Side-chain swaps in an antibody Fv against a GIY-YIG nuclease superfamily protein

The target is a GIY-YIG nuclease superfamily protein from Fluoribacter gormanii, possibly a single domain of it.

Target sequence: MDCVLSKPALDTRGSDSAQEDKTTDSPTEQEIYMHKESYIYLLANKHNNVLYTGVTNDLIRRVYEHKNKLVAGFTKKYNVDRLVYYEACRCIIVAIEREKQIKGWSRKKKHDLINALNPEWNDLYQSIL

Starting Fv: VH: QITLKESGPTLVKPTQTLTLTCTFSGFSLSLQLNRDSWIRQPPGKALEWLASIVQLDSKSYNPSLKSRLTVTKDTSKNQVVLTMTNMDPVDTATYYCARLIPGGKYYWGQGTLVTVSS VL: DIQMTQSPSSLSTSVGDRVTITCRASQDITSIFAWYQQKPGKAPKLLIYDISTLASGVASRFSGSGSGTDFTFTISSLQPEDVATYFCQQLQNGRWTFGQGTKLEIK

In silico complex, binder last:
Amino acid sequence: MDCVLSKPALDTRGSDSAQEDKTTDSPTEQEIYMHKESYIYLLANKHNNVLYTGVTNDLIRRVYEHKNKLVAGFTKKYNVDRLVYYEACRCIIVAIEREKQIKGWSRKKKHDLINALNPEWNDLYQSIL
Amino acid sequence: QITLKESGPTLVKPTQTLTLTCTFSGFSLSLQLNRDSWIRQPPGKALEWLASIVQLDSKSYNPSLKSRLTVTKDTSKNQVVLTMTNMDPVDTATYYCARLIPGGKYYWGQGTLVTVSS
Amino acid sequence: DIQMTQSPSSLSTSVGDRVTITCRASQDITSIFAWYQQKPGKAPKLLIYDISTLASGVASRFSGSGSGTDFTFTISSLQPEDVATYFCQQLQNGRWTFGQGTKLEIK
Repeated sequence: MDCVLSKPALDTRGSDSAQEDKTTDSPTEQEIYMHKESYIYLLANKHNNVLYTGVTNDLIRRVYEHKNKLVAGFTKKYNVDRLVYYEACRCIIVAIEREKQIKGWSRKKKHDLINALNPEWNDLYQSIL
Repeated sequence: QITLKESGPTLVKPTQTLTLTCTFSGFSLSLQLNRDSWIRQPPGKALEWLASIVQLDSKSYNPSLKSRLTVTKDTSKNQVVLTMTNMDPVDTATYYCARLIPGGKYYWGQGTLVTVSS
Repeated sequence: DIQMTQSPSSLSTSVGDRVTITCRASQDITSIFAWYQQKPGKAPKLLIYDISTLASGVASRFSGSGSGTDFTFTISSLQPEDVATYFCQQLQNGRWTFGQGTKLEIK
């Protein structure tokens, strides 16, 4: 199990999927809970020379918010709204750690990550709808 | 856990066209960016990459074989298809499909031996 | 195209010995780099991805390191079940390249 709810800080924010839906599952000896999927994602501007790295538990909604300037900050200021890369994670804790790792990378390493799975730098938004 | 299975003929005559299908099953995440590839291995020799296709039908081919290869993807069937024209006995190999997911992790099929002989 | 030069081509050593296999790229690798184990008649098995990350279920005696053009794969204490051929692999600029392999045997 990659996502254990004993990780710091985010456990207390109340996005508690552990209580969300236990309609049919048998309990286990451990309190293993279904974790909502989470995503890290990269946005680019129209010229592919400005990148933003983010994390969310709802990729479609979050990219929609960026595209419609509903998120204050960097992406609104620099018109960064093309979804060029994403990774699914089992939980938000894993996604946050991955986001921190990617944010520390060189521009070349981020470009190489994108080029491996989206070599044409297409806006992937329509493909996830 | 993703499972890949190669299918197609095991014996092909010289000059014929080989068509191989990779079928994907077993799904653990709702959205996943993928790169799907075909690789072959002649008996006793190194692995040789043939072709790749990414999620928006962007394709790449081994330059030495490009004129003989076509890769296509059918997302509704969870299948990736390789076509290789003008087969020759030197093309006798085990053919694998593989899927790259984000983070650099690969899943491989078990492979299928294709023999090219008269 | 990026060429991968793997050495040695074969290696015979004793159980418990430390094994080191190297892979040299013709250009800097900043994208995908992995090590595989392959036993006769079987598909390649991923051991290490992203240079140094162990794949799920892989024993801790396996390790990888390196950057730029030089990459190293190590078995800290060889076990009988480690008899296999080992390959490095890269994916950069849309192309896969594999090392020629190192055949590992027990004396």

The site includes strand residues Y39 and Y85 to C89, helix residues such as K108, D112, L113, L117 and L124, and loop residues such as E37, R90, P119 and E120. Binder residues are marked VH or VL, and unmarked residues belong to the target. Numbering is sequential along each chain, not by an antibody scheme. Every structure and binding effect here is computed, and none is measured.

At the start, VH L29, S30, L31 and L33 in CDR-H1 span the surface from E37 to L124, and VH L100 and P102 in CDR-H3 rest against L117. VH S58 hydrogen-bonds to E120, and VL T30 to D112. Each variant is compared with the parent sequence, meaning the best design so far.

1. The VH V54→E + VH S58→K + VH I101→W + VL T30→Y variant is predicted to be a far weaker binder than the parent sequence. In the parent, VH V54 and VH I101 graze L117, while VH S58 and VL T30 supply hydrogen bonds. The variant cannot be placed reliably on the target, so there are no new contacts to show which swap is responsible. All four are dropped.

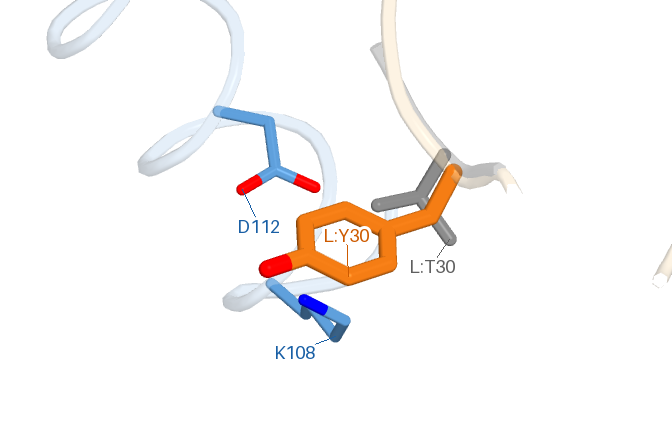
VL T30→Y beside target K108 and D112, with the variant laid onto the parent's pose, the old side chain in gray, the new one in orange and target residues in blue. Dashes in these pictures mark polar contacts in a single prediction; some don't hold up in repeat predictions, and the text doesn't count them.

2. Here VH L100→P is examined. Predicted binding is greatly diminished by it. The leucine lies against L117, and the proline variant has no dependable pose. Proline restricts the backbone and removes an amide hydrogen, so it may distort CDR-H3. Leucine stays.

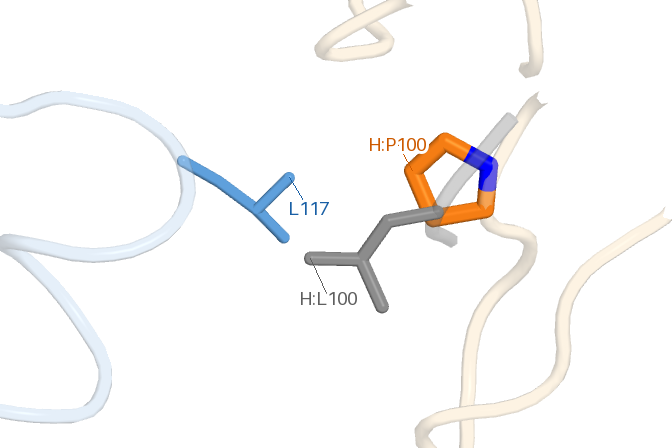
VH L100→P near target L117, with the variant laid onto the parent's pose.

3. Predicted affinity after VH L56→T: improved. The leucine in CDR-H2 has no lasting partner, whereas threonine brushes N118, N122 and L124. A shorter, beta-branched side chain may fit this edge more easily, though the contacts are light. This variant becomes the parent sequence.

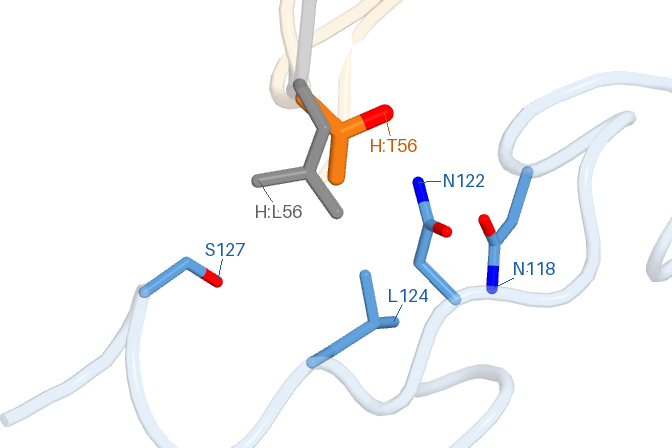
VH L56→T with target N118, N122, L124 and S127.

4. The VH L33→I + VH S58→F + VL T30→E + VL L91→E variant is modelled as a weaker binder than the parent sequence. VH I33 keeps Y86 and L117 but loses Y85 and L124. VH F58 lies against P119 and E120 without serine's hydrogen bond. VL E30 trades the hydrogen bond to D112 for a salt bridge with K108, and VL E91 loses a faint contact with A116. The losses may together outweigh the salt bridge, but none is isolated. No swap is kept.

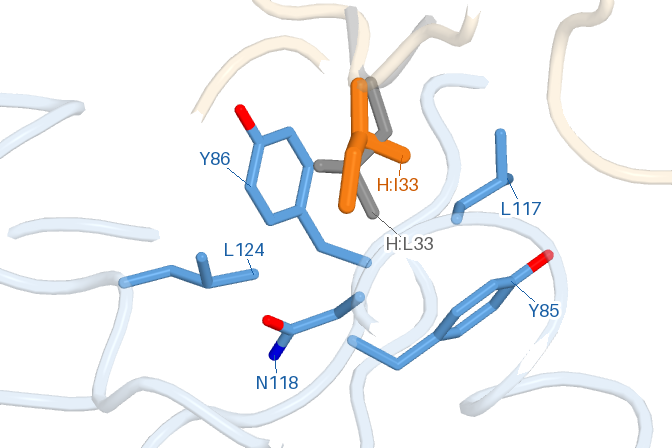
VH L33→I with target Y85, Y86, L117, N118 and L124.

5. Here VL T30→V is examined. Computed binding is essentially unaffected. Valine has nearly threonine's shape and still leans on K108, but lacks the hydroxyl that bonds to D112. That hydrogen bond therefore seems to add little. The parent sequence stands.

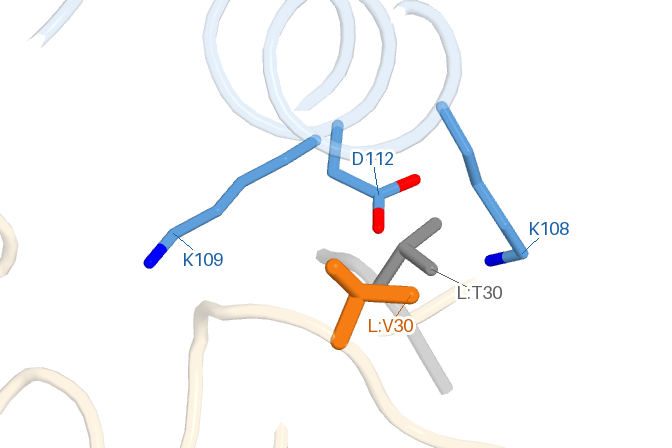
VL T30→V with target K108, K109 and D112.

6. Expected affinity after VL T30→S: improved. Serine only skims K108 and D112, but its neighbours engage differently. The VL I29 backbone now hydrogen-bonds to K108, and VL S31 exchanges packing against D112 for a backbone hydrogen bond to it. VH P102 gains L113, while VH L100 eases off L117. Removing the methyl branch may let CDR-L1 settle better against the helix. Serine is carried forward.

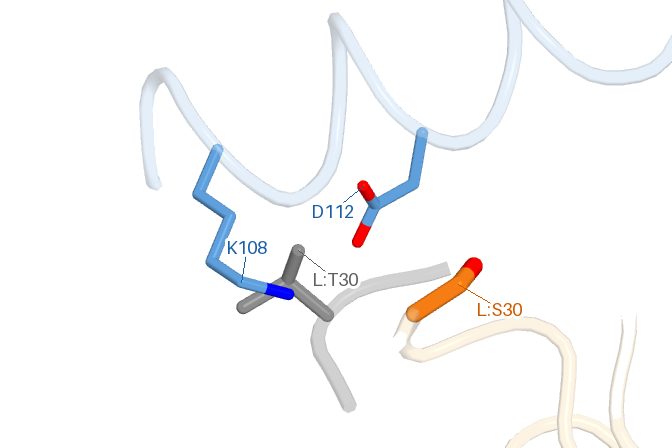
VL T30→S near target K108 and D112, with the parent laid onto the variant's pose.

7. The VH L33→Y variant is predicted to bind more weakly than the parent sequence. Tyrosine keeps leucine's partners Y85, Y86, L117 and L124 and adds a hydrogen bond to the Y86 backbone. Elsewhere, VH L100, VH G103 and VL I32 gain contacts, and VH P102 loses L113. The contacts do not explain the decline, though the larger, polar ring may sit less comfortably in this hydrophobic patch. Leucine is retained.

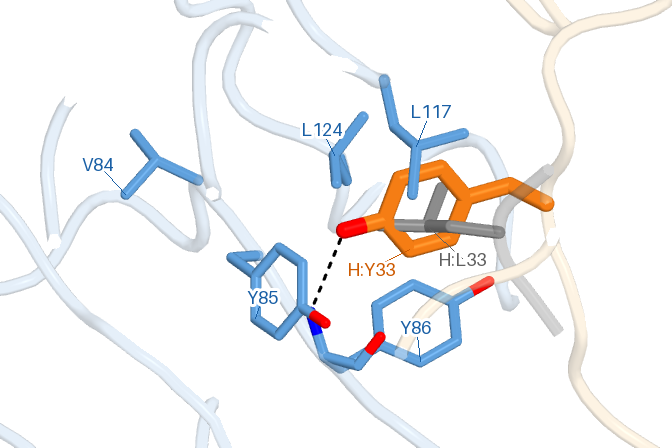
VH L33→Y with target V84, Y85, Y86, L117 and L124.

8. Here VL S30→K is examined. Modelled binding is diminished by it. Serine's light touch gives way to a backbone hydrogen bond to K108, while VL I29 loses its own. VH V54 leaves P119 and VH P102 leaves L113, although VH Q55 and VH T56 gain hydrogen bonds to S127 and N122, respectively. A long, positive side chain beside K108 may shift how the whole Fv sits. Serine stays.

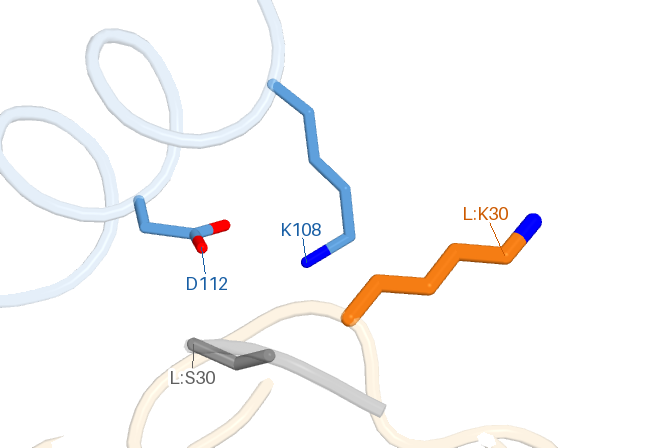
VL S30→K with target K108 and D112.

9. Predicted affinity after VH L29→V: about unchanged. Valine covers E37 and A88 as leucine does, so leucine's extra carbon appears dispensable. VH L31 gains L59 and VL I32 gains A116, while VH P102 again loses L113, so that loss need not mean a poorer design. The swap is not kept.

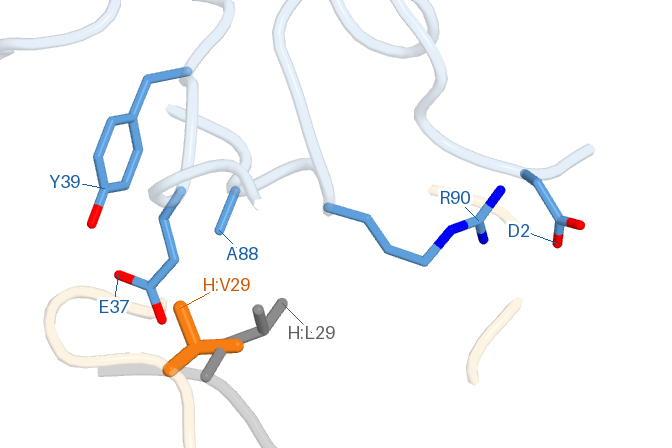
VH L29→V with target E37, Y39, A88 and R90.

10. The VH P102→V variant is computed to be a weaker binder than the parent sequence. Proline nestles among Y85, E87, L113 and L117, but valine holds only E87. The ring probably supplies both a fitting nonpolar surface and the loop shape that presents it. Proline remains.

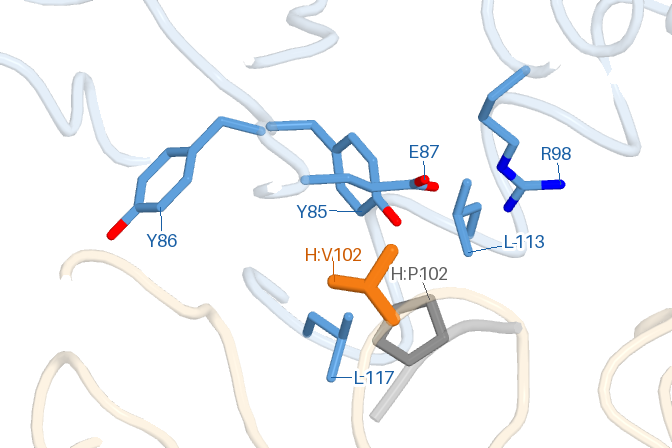
VH P102→V with target Y85, E87, L113 and L117.

11. Here VL S56→D is examined. Predicted binding is about the same. Neither residue makes a lasting target contact from this CDR-L2 position, so the added charge probably lies outside the interface. VH P102 slips off L113 without evident cost. The parent sequence is kept.

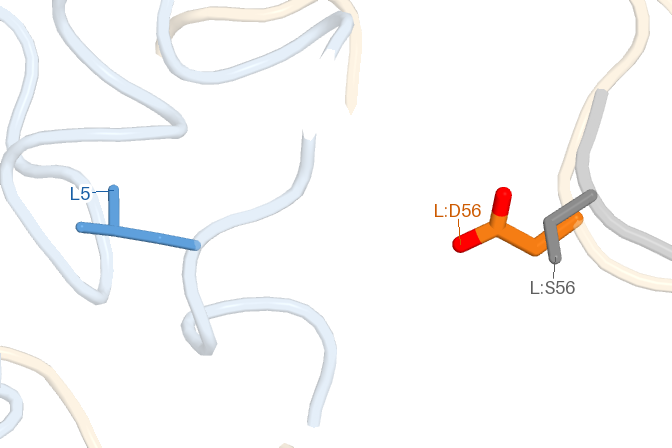
VL S56→D with target L5.

12. Computed affinity after VH K105→R: essentially unchanged. Lysine rests against D2, whereas arginine hydrogen-bonds to the A88 backbone. The charge is conserved, and one contact seems to replace another of similar worth. Lysine stays.

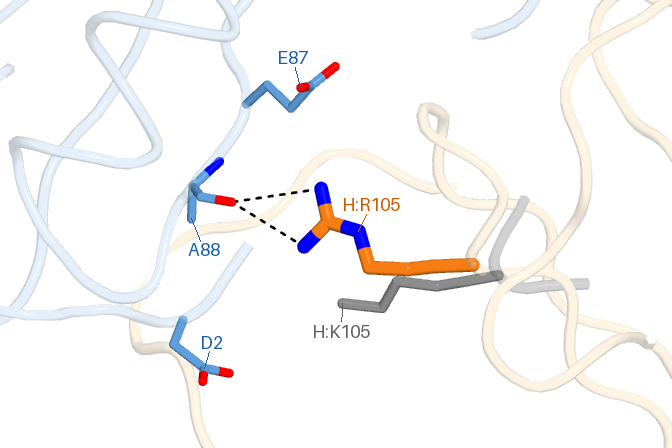
VH K105→R with target D2, E87 and A88.

13. The VH L29→F + VH N34→Y + VH T56→I + VH S58→T variant is predicted to be a stronger binder than the parent sequence. VH F29 keeps E37 and A88 and extends over C89 and R90. VH I56 turns a glancing contact with L124 into hydrophobic packing. VH T58 sits against P119 and E120 and hydrogen-bonds to E120, where the parent's serine only grazes them. VH Y34, like the asparagine, scarcely reaches L117. Nearby, VH S28 gains a hydrogen bond to R90 and VH L31 meets L59. Fuller coverage of the site's edges is a plausible cause, but no single swap can take the credit. All four enter the parent sequence.

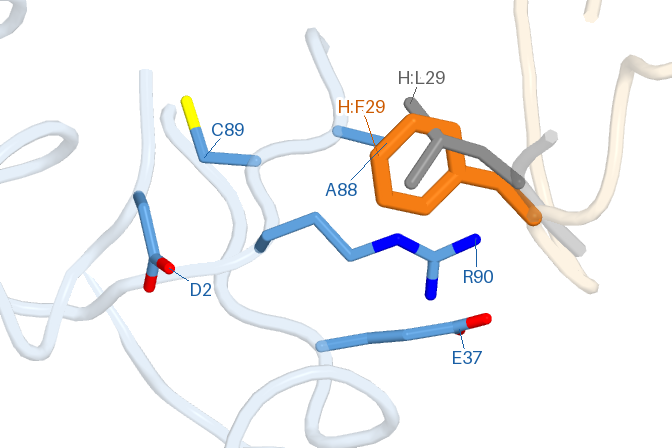
VH L29→F with target E37, A88, C89 and R90.

14. Here VH S30→D is examined. Expected binding is practically unaffected. The backbone hydrogen bond to E37 survives, but serine's side-chain bonds to E37 and Y39 go, and aspartate brings its negative charge up against E37. The contacts do not explain why this is tolerated. Serine is retained.

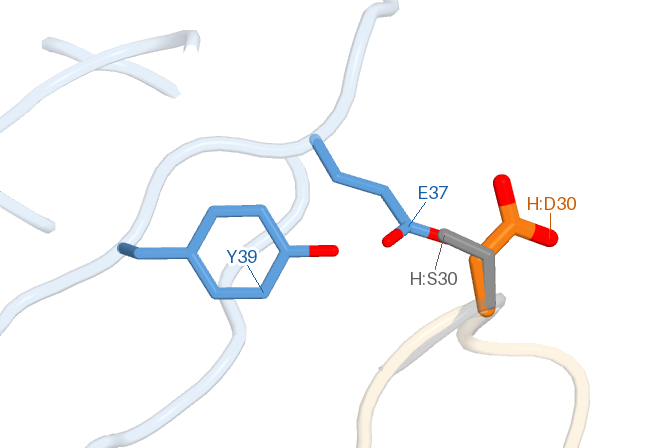
VH S30→D with target E37 and Y39.

15. Predicted affinity after VH S28→T + VH Y34→V + VH L100→Y + VL S31→R: sharply reduced. The Fv adopts a different pose. VH T28 loses the hydrogen bond to R90, VH V34 loses touch with L117, and VH Y100 brushes S127 instead of L117. VL R31 keeps neither serine's contact with K109 nor its hydrogen bonds to D112. A bulky cation near K109 could be disruptive, but the swaps cannot be separated. All are discarded.

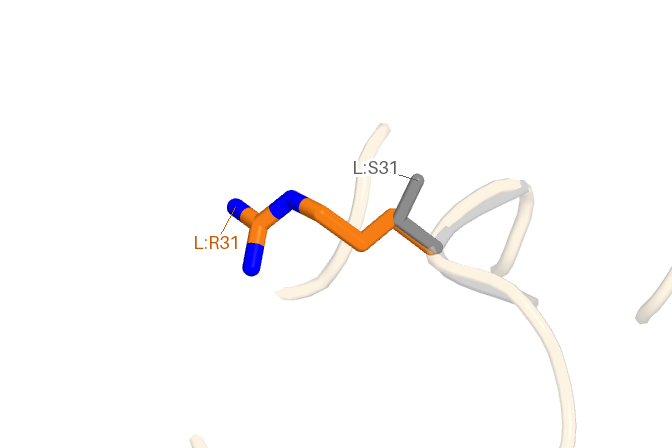
VL S31→R, with the parent laid onto the variant's pose and no target residues drawn.

16. The VL S30→N variant is modelled to bind about as well as the parent sequence. Asparagine lies against D112, as serine does in this parent. VL I29 loses its backbone hydrogen bond to K108, while VH Q55 gains a hydrogen bond to S127. The position seems to accept another compact, neutral side chain without a beta branch. Serine stays.

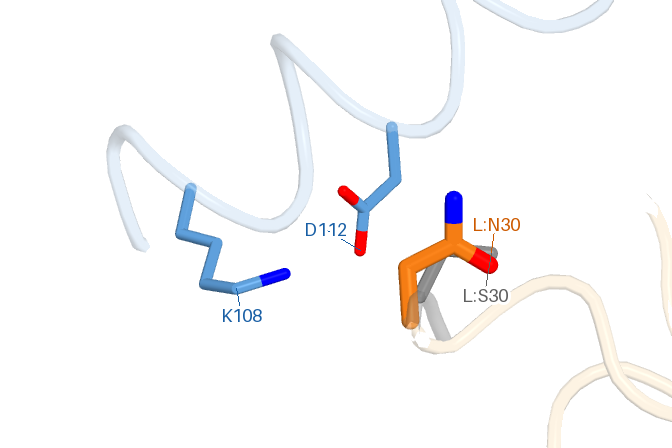
VL S30→N with target K108 and D112.

The best design is variant 13, which is predicted to bind far better than the starting Fv and has a confidently modelled interface. Relative to the start, it carries VH L29→F + VH N34→Y + VH L56→I + VH S58→T + VL T30→S.

Final Fv: VH: QITLKESGPTLVKPTQTLTLTCTFSGFSFSLQLYRDSWIRQPPGKALEWLASIVQIDTKSYNPSLKSRLTVTKDTSKNQVVLTMTNMDPVDTATYYCARLIPGGKYYWGQGTLVTVSS VL: DIQMTQSPSSLSTSVGDRVTITCRASQDISSIFAWYQQKPGKAPKLLIYDISTLASGVASRFSGSGSGTDFTFTISSLQPEDVATYFCQQLQNGRWTFGQGTKLEIK

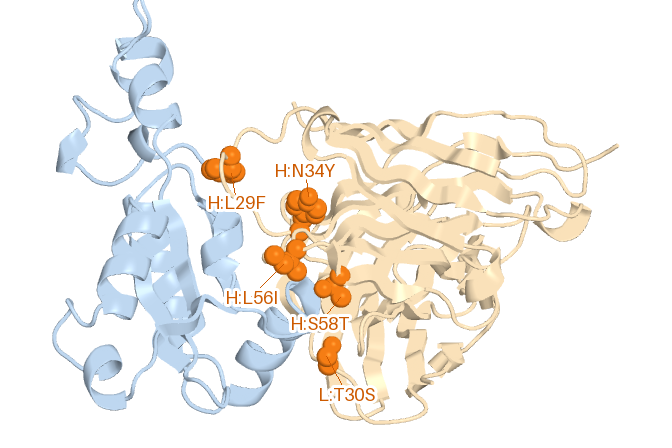
The whole final complex, with the target in pale blue, the binder in pale orange and side chains that differ from the start as orange spheres.

The predictions favor a binder that covers the hydrophobic patch of Y85, Y86, L113, L117 and L124 with well-fitted nonpolar side chains. Leucine does better than tyrosine at VH 33, and proline better than valine at VH 102. VH L31 and VH V54 extend that cover toward Y39 and P119. Around it, the predictions favor, as a group, an aromatic VH F29 reaching C89 and R90, a hydrophobic VH I56 on L124 and a small hydroxyl-bearing VH T58 at E120, with VH Y34 alongside.

At the charged helix face of K108, K109 and D112, the predictions favor serine or asparagine at VL 30, with VL S31 hydrogen-bonding to D112. VH 30, VH 105 and VL 56 tolerate the swaps tried. The changes to avoid are proline at VH 100, lysine at VL 30, tyrosine at VH 33 and valine at VH 102. Combinations that add bulk to both CDR-H3 and CDR-L1 also fare badly, though the responsible swaps are unknown. An added hydrogen bond or salt bridge is no guarantee of better predicted binding at this site.